# A helical minibinder against bacterial thioredoxin

Target, bacterial thioredoxin: MSDAIVHTSDASFEQDVLTADGPVLVDFWAAWCGPCKMIAPVLDELAQEYEGKIKICKMDVDANKETPAKFNIRGIPTLIIFKNGSAEGTKVGALSKAQLKEFIDANV

Starting binder, 87 residues: HLSEIKEAVEKSKEMLKIFENALKYGPKNSPYAQMYKKLFDPIIEMGKNAYNKAMEVAMKTGDEEVLELAEEEISLLMEVMQLRNQQ

Co-folded model of the target and the binder:
Amino acid sequence: MSDAIVHTSDASFEQDVLTADGPVLVDFWAAWCGPCKMIAPVLDELAQEYEGKIKICKMDVDANKETPAKFNIRGIPTLIIFKNGSAEGTKVGALSKAQLKEFIDANV
Amino acid sequence: HLSEIKEAVEKSKEMLKIFENALKYGPKNSPYAQMYKKLFDPIIEMGKNAYNKAMEVAMKTGDEEVLELAEEEISLLMEVMQLRNQQ
Repeated sequence: MSDAIVHTSDASFEQDVLTADGPVLVDFWAAWCGPCKMIAPVLDELAQEYEGKIKICKMDVDANKETPAKFNIRGIPTLIIFKNGSAEGTKVGALSKAQLKEFIDANV
Repeated sequence: HLSEIKEAVEKSKEMLKIFENALKYGPKNSPYAQMYKKLFDPIIEMGKNAYNKAMEVAMKTGDEEVLELAEEEISLLMEVMQLRNQQ
């Protein structure tokens, strides 16, 4: 379990993500989603490797209904990088660690 | 078996479409709405299972048709779940 990953919610999303002092990667996921489970340990590793470079948040789309609808989340996992309150990059689907690092590096 | 997964996903999509139509056009406060609601939970679970199995097969085999079906399934499933949340 990584202490670096923030579990954000509809109530805390503005504070956790939109007003954060740097780039934030948000993983939209659900417990029943097999591909989401495949990338979860990779995100734990990357949270440690990218400490201080990008903040990693996760949002459970079953527990939170407003934010996924606002960003038109039509598939899971969906990864969005936010910078200065604006969505800067989006990837949908399970990615390898190398693909996730490439996505982060391109947007930080 | 690829043909079994494709059939399961297609059946799931058909049931999700019925659920979607009921949510969009059905009465919300009638006794019939409660009867349909009892049917909808199994349809949602079928869709989750179909998506997970299709993605497992697509990743294992590289089959592009199964991957496309899985992508269509998750898109429809998410839309239906969002409509259900809105009542």

The site centres on the target's Trp32, Cys33, Gly34 and Pro35, where a loop runs into a helix that also carries Met38. Beside them lie the loop from Ile73 to Ile76 and a helical stretch bearing Lys65 and Ala69. The binder meets this surface with its second and third helices.

Every structure and binding effect described here is computed, not measured. Each trial makes substitutions in the parent, the best design so far.

## 1. M81K and Q82I

In the binder's third helix, Met81 rests against the target's Trp32, and Gln82 hydrogen-bonds to the target backbone at Ile73. For M81K with Q82I, predicted binding is lower, and the starting design remains the parent.

Lys81 trades the tryptophan contact for a salt bridge to the target's Asp62, Ile82 finds no lasting partner, and binder Met78 leaves target Ile76. The new charge pair apparently cannot repay these losses.

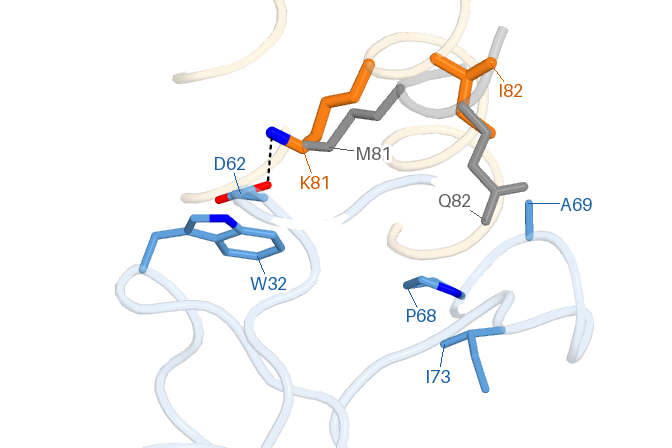
M81K and Q82I, with old side chains in gray, new ones in orange, and target Trp32, Asp62, Ala69 and Ile73 in blue. Throughout, dashed lines are the polar contacts of just the one model drawn; only those that persist from model to model count as bonds in the text.

## 2. Y51W

Tyr51, in the binder's second helix, lies against the target's Pro35 and hydrogen-bonds to its backbone at Ile76. For the Y51W variant, modelled binding improves, and it becomes the parent.

Trp51 gives up the hydrogen bond but spans the target's Trp32, Cys33 and Pro35. Its broader ring probably covers this largely nonpolar patch more fully.

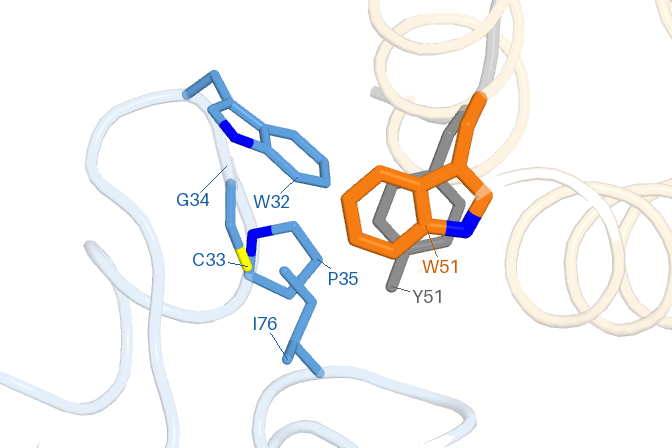
Y51W beside target Trp32, Cys33, Gly34, Pro35 and Ile76.

## 3. W51I and N85D

Binder Trp51 covers the patch around target Cys33, while Asn85 in the third helix touches target Lys65. Set against the parent, the W51I and N85D variant is predicted to be far inferior.

Asp85 forms a salt bridge with that lysine, but Ile51 reaches only the target's Trp32. The binder shifts: among other rearrangements, its Asn52 and Leu77 lose their hold on Trp32 while its Met78 moves against it. Loss of the broad ring is the likelier cause, although neither substitution is tested alone.

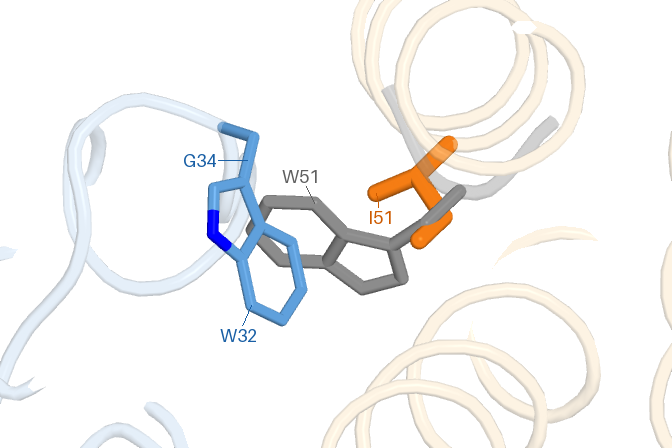
W51I near target Trp32 and Gly34, with the old binder laid onto the new pose.

## 4. L77Q

Leu77, in the binder's third helix, leans on the target's Trp32. For L77Q, computed binding is lower.

Gln77 makes no persistent contact, and binder Met78 loses touch with target Ile76. A polar amide seems a poor replacement for hydrocarbon beside the indole ring.

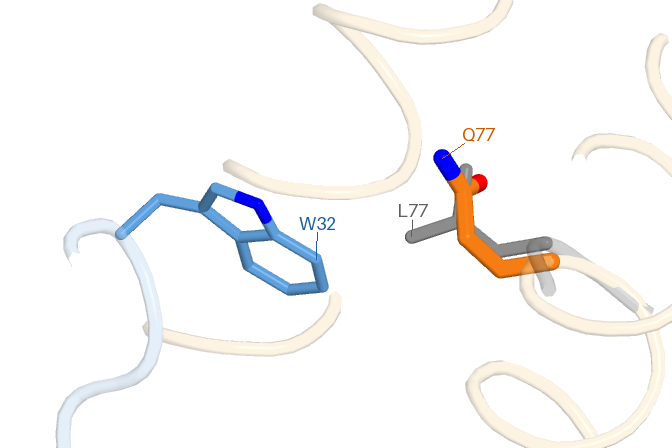
L77Q next to target Trp32.

## 5. E79D and Q82I

In the binder's third helix, Glu79 grazes target Arg74, and Gln82 bonds to the backbone of target Ile73. With E79D and Q82I, binding is expected to deteriorate.

Asp79 forms a salt bridge to Arg74, and binder Ser75 gains a hydrogen bond to the same residue, but Ile82 only brushes target Ala69. Suspicion falls on Q82I, which is shared with trial 1 and removes a polar side chain, though it is never isolated.

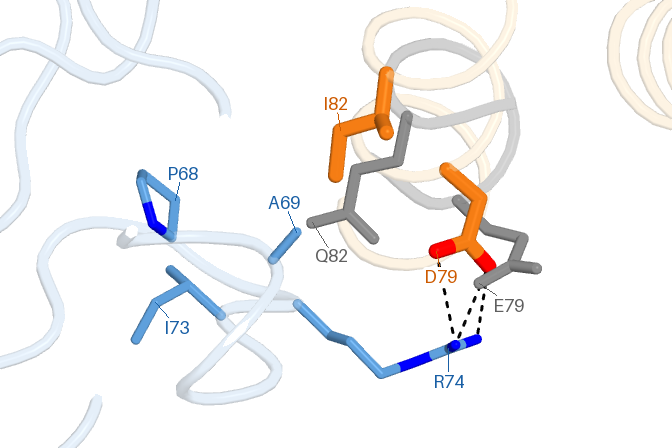
E79D and Q82I with target Pro68, Ala69, Ile73 and Arg74.

## 6. K48E

Lys48, in the binder's second helix, lies along the target's Trp32. Compared with the parent, the K48E variant has far inferior predicted binding.

The binder can no longer be placed reliably, so its new contacts are unknown. Lysine offers an aromatic ring a long hydrocarbon stem and a positive tip; the shorter, negative glutamate plausibly fails in both respects.

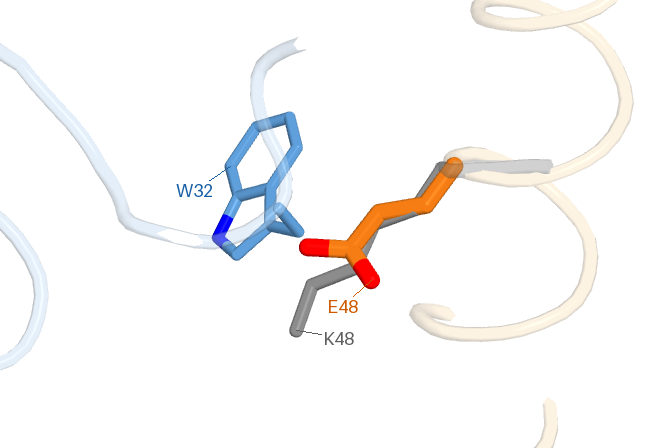
K48E beside target Trp32, with the variant laid onto the earlier design's pose.

## 7. L77R and Q82M

Binder Leu77 contacts target Trp32, and binder Gln82 bonds to the backbone of target Ile73. For L77R with Q82M, predicted binding is much lower.

No dependable arrangement of the complex emerges. Placing a charge at a nonpolar contact and removing a hydrogen-bonding amide could each contribute.

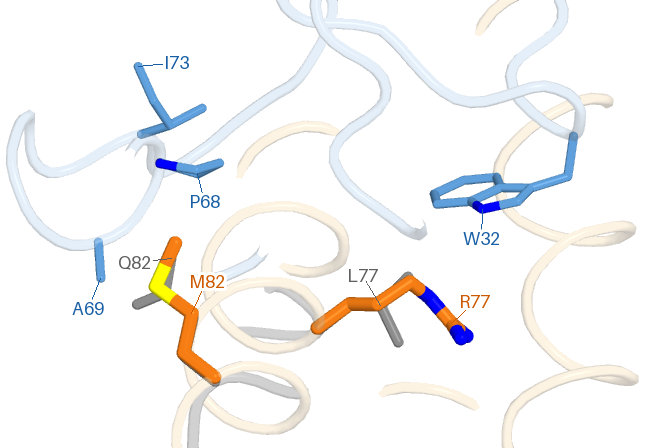
L77R and Q82M with target Trp32, Pro68, Ala69 and Ile73.

## 8. K48H

K48H puts an imidazole in place of the binder lysine that flanks target Trp32. Modelled binding deteriorates sharply.

The binder's position becomes uncertain. Histidine is mostly neutral, so negative charge alone cannot explain both substitutions at this position. Each lacks lysine's reach and positive charge, and either property may matter.

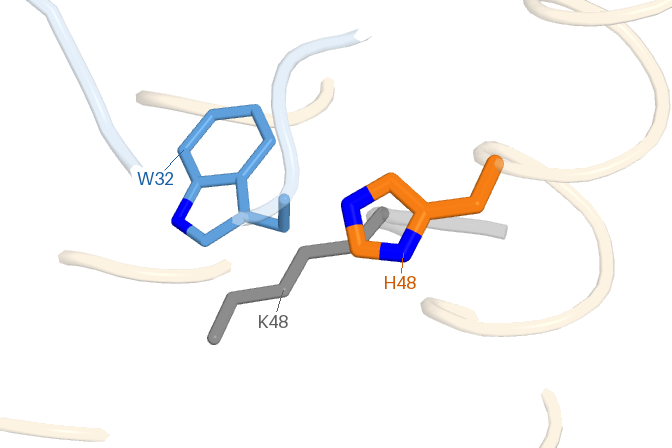
K48H next to target Trp32.

## 9. N52Y and M59Y

In the binder's second helix, Asn52 hydrogen-bonds to the target backbone at Trp32 and Gly34, and Met59 meets target Met38. Against the parent, the N52Y and M59Y variant is computed to be far inferior.

The complex has no well-defined geometry. A bulky ring probably cannot reproduce asparagine's close approach to the backbone, though Tyr59 may share the blame.

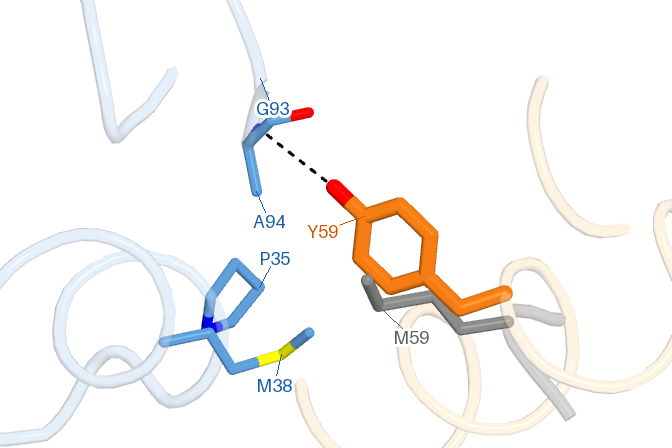
M59Y with target Pro35, Met38, Gly93 and Ala94.

## 10. N52D

N52D replaces the binder amide that bonds to target Trp32 and Gly34 with a carboxylate of nearly the same shape. Predicted binding is much lower.

No trustworthy placement is found. Aspartate's side chain cannot donate a hydrogen bond to a backbone carbonyl, and its charge is costly to bury, which suggests that shape alone is insufficient here.

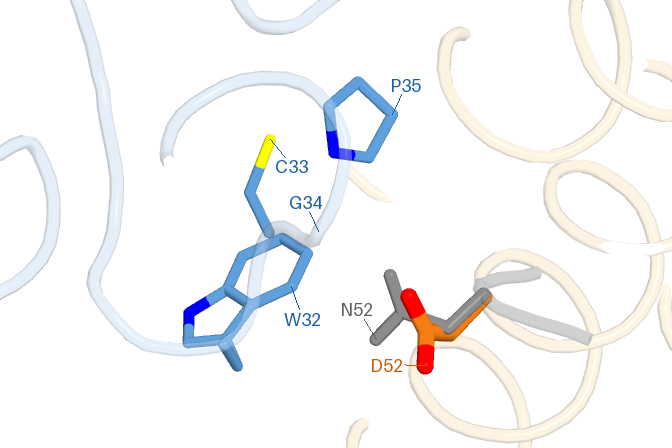
N52D beside target Trp32, Cys33, Gly34 and Pro35.

## 11. I74E

Ile74, in the binder's third helix, sits against the target's Trp32 and Gly75. For the I74E variant, binding is expected to deteriorate greatly.

How this variant would dock is unresolved. Glutamate would presumably have to shed water to enter a space suited to hydrocarbon.

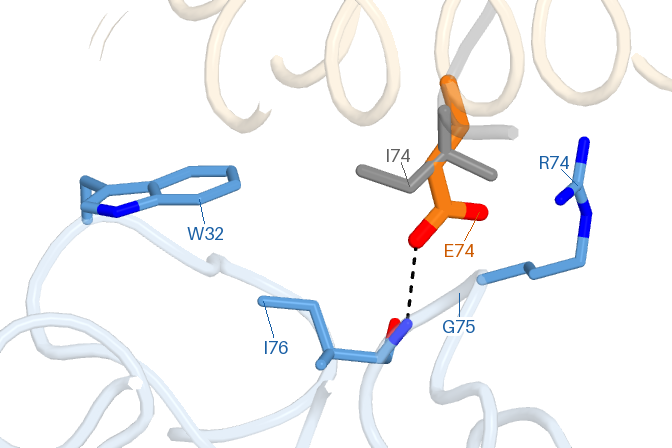
I74E with target Trp32, Arg74, Gly75 and Ile76.

## 12. T61S

Thr61, at the end of the binder's second helix, has no regular contact with the target. The T61S variant is set against the parent, and its predicted binding is about the same. The parent is retained.

Ser61 also stays clear of the target, so the lost methyl group appears to matter little.

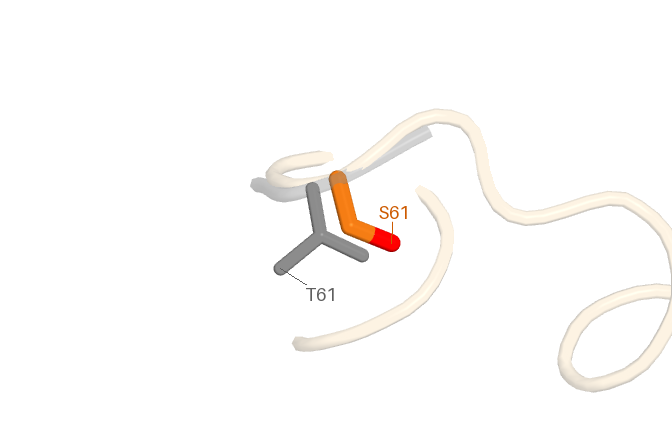
T61S, with no target residue close enough to be drawn.

## 13. L77W and E79S

Binder Leu77 adjoins target Trp32, while binder Glu79 lightly touches target Arg74. For L77W with E79S, computed binding is much lower.

The binder settles into no reliable orientation. Tryptophan may crowd the space that leucine fills, and serine removes a negative charge near the arginine; the two effects cannot be separated.

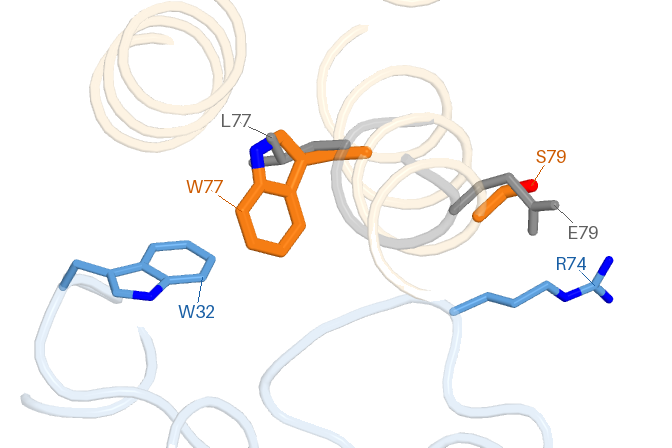
L77W and E79S with target Trp32 and Arg74.

## 14. I74V and E79A

Binder Ile74 contacts target Trp32 and Gly75, and binder Glu79 skims target Arg74. With I74V and E79A, modelled binding deteriorates.

Val74 makes only glancing contact with the target's Arg74 and Gly75, Ala79 makes none that lasts, and binder Gln82 loses its backbone hydrogen bond. Valine may be too short to reach Trp32, although removing the glutamate could also count.

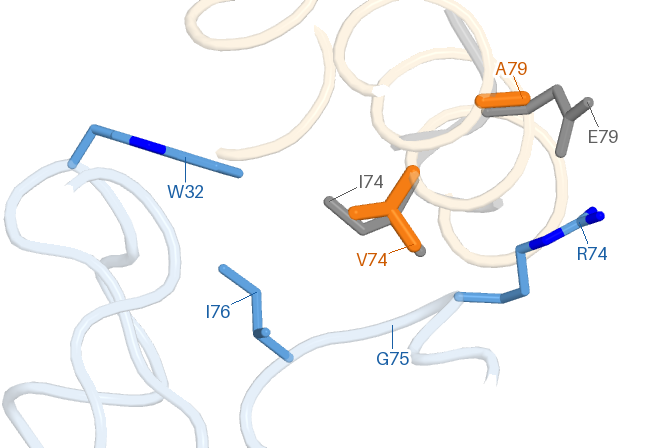
I74V and E79A with target Trp32, Arg74, Gly75 and Ile76.

## 15. K6E and V9K

Lys6 and Val9 lie in the binder's first helix, and neither engages the target. Compared with the parent, the K6E and V9K variant is predicted to be superior, and it becomes the new parent.

Glu6 and Lys9 also lie outside the interface. Elsewhere, binder Ser75 gains a backbone-to-backbone hydrogen bond with target Arg74, while binder Gln82 loses its bond to target Ile73. The contacts do not explain the gain; an indirect effect on how the helices sit is possible.

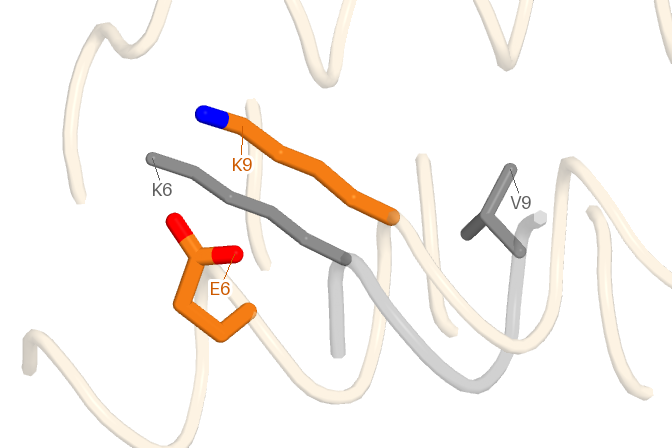
K6E and V9K, with the old binder laid onto the new pose and no target residue near enough to be drawn.

## 16. N52F and L77I

Binder Asn52 bonds to the target backbone at Trp32 and Gly34, and binder Leu77 rests on the same tryptophan. For N52F with L77I, predicted binding is much lower, and the parent stands.

The complex is too uncertain for contacts to be assigned. Phenylalanine lacks the amide, as do the other replacements for Asn52, making it the likelier cause, though isoleucine's different branching may add to the loss.

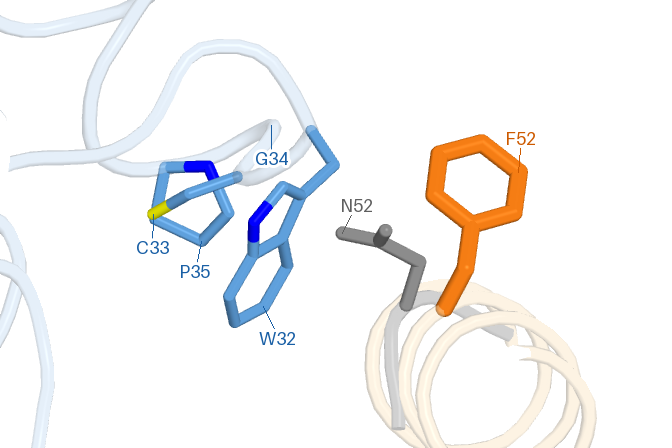
N52F beside target Trp32, Cys33, Gly34 and Pro35.

## The resulting design

The best design comes from trial 15 and carries K6E, V9K and Y51W. Its predicted binding is far better than that of the starting design, and its interface is modelled with confidence.

Final sequence: HLSEIEEAKEKSKEMLKIFENALKYGPKNSPYAQMYKKLFDPIIEMGKNAWNKAMEVAMKTGDEEVLELAEEEISLLMEVMQLRNQQ

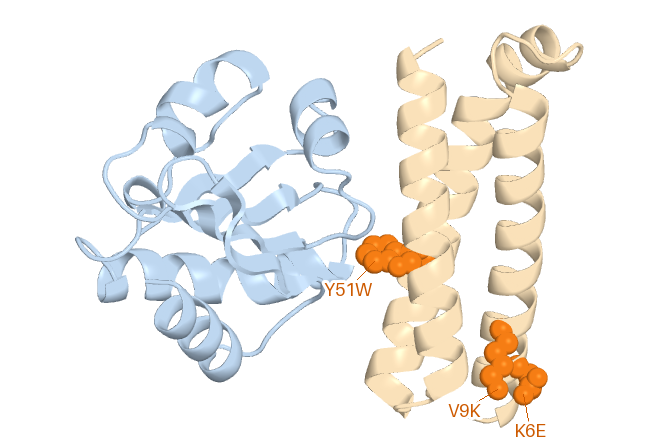
The whole final complex, with the target in pale blue, the binder in pale orange, and the side chains changed by K6E, V9K and Y51W as orange spheres.

## What thioredoxin wants from a binder

The predictions favor a binder that surrounds the target's Trp32, here with Lys48, Trp51, Ile74, Leu77 and Met81. On the binder's second helix, position 48 does best with long, positive lysine, and position 51 with a broad aromatic ring that also covers target Cys33 and Pro35. Position 52 calls for a small neutral amide that bonds to the target backbone. Binder Met55 and Met59 extend the nonpolar cover over target Pro35 and Met38.

On the third helix, the predictions favor nonpolar side chains of fitting size: isoleucine at 74, leucine at 77 and, less certainly, methionine at 81. In the final design, binder Met78 lies along the target loop from Ile73 to Ile76, and binder Ser75 and Glu79 hold its Arg74. Binder Gln82 is worth keeping, although its hydrogen bond appears dispensable.

The changes to avoid are acidic residues at binder positions 48, 52 and 74, histidine at 48, polar residues at 77, and probably large rings at 52 or 77. Salt bridges at the rim are a poor trade for existing contacts: in trials 1, 3 and 5, a substituted residue gains one and predicted binding still falls.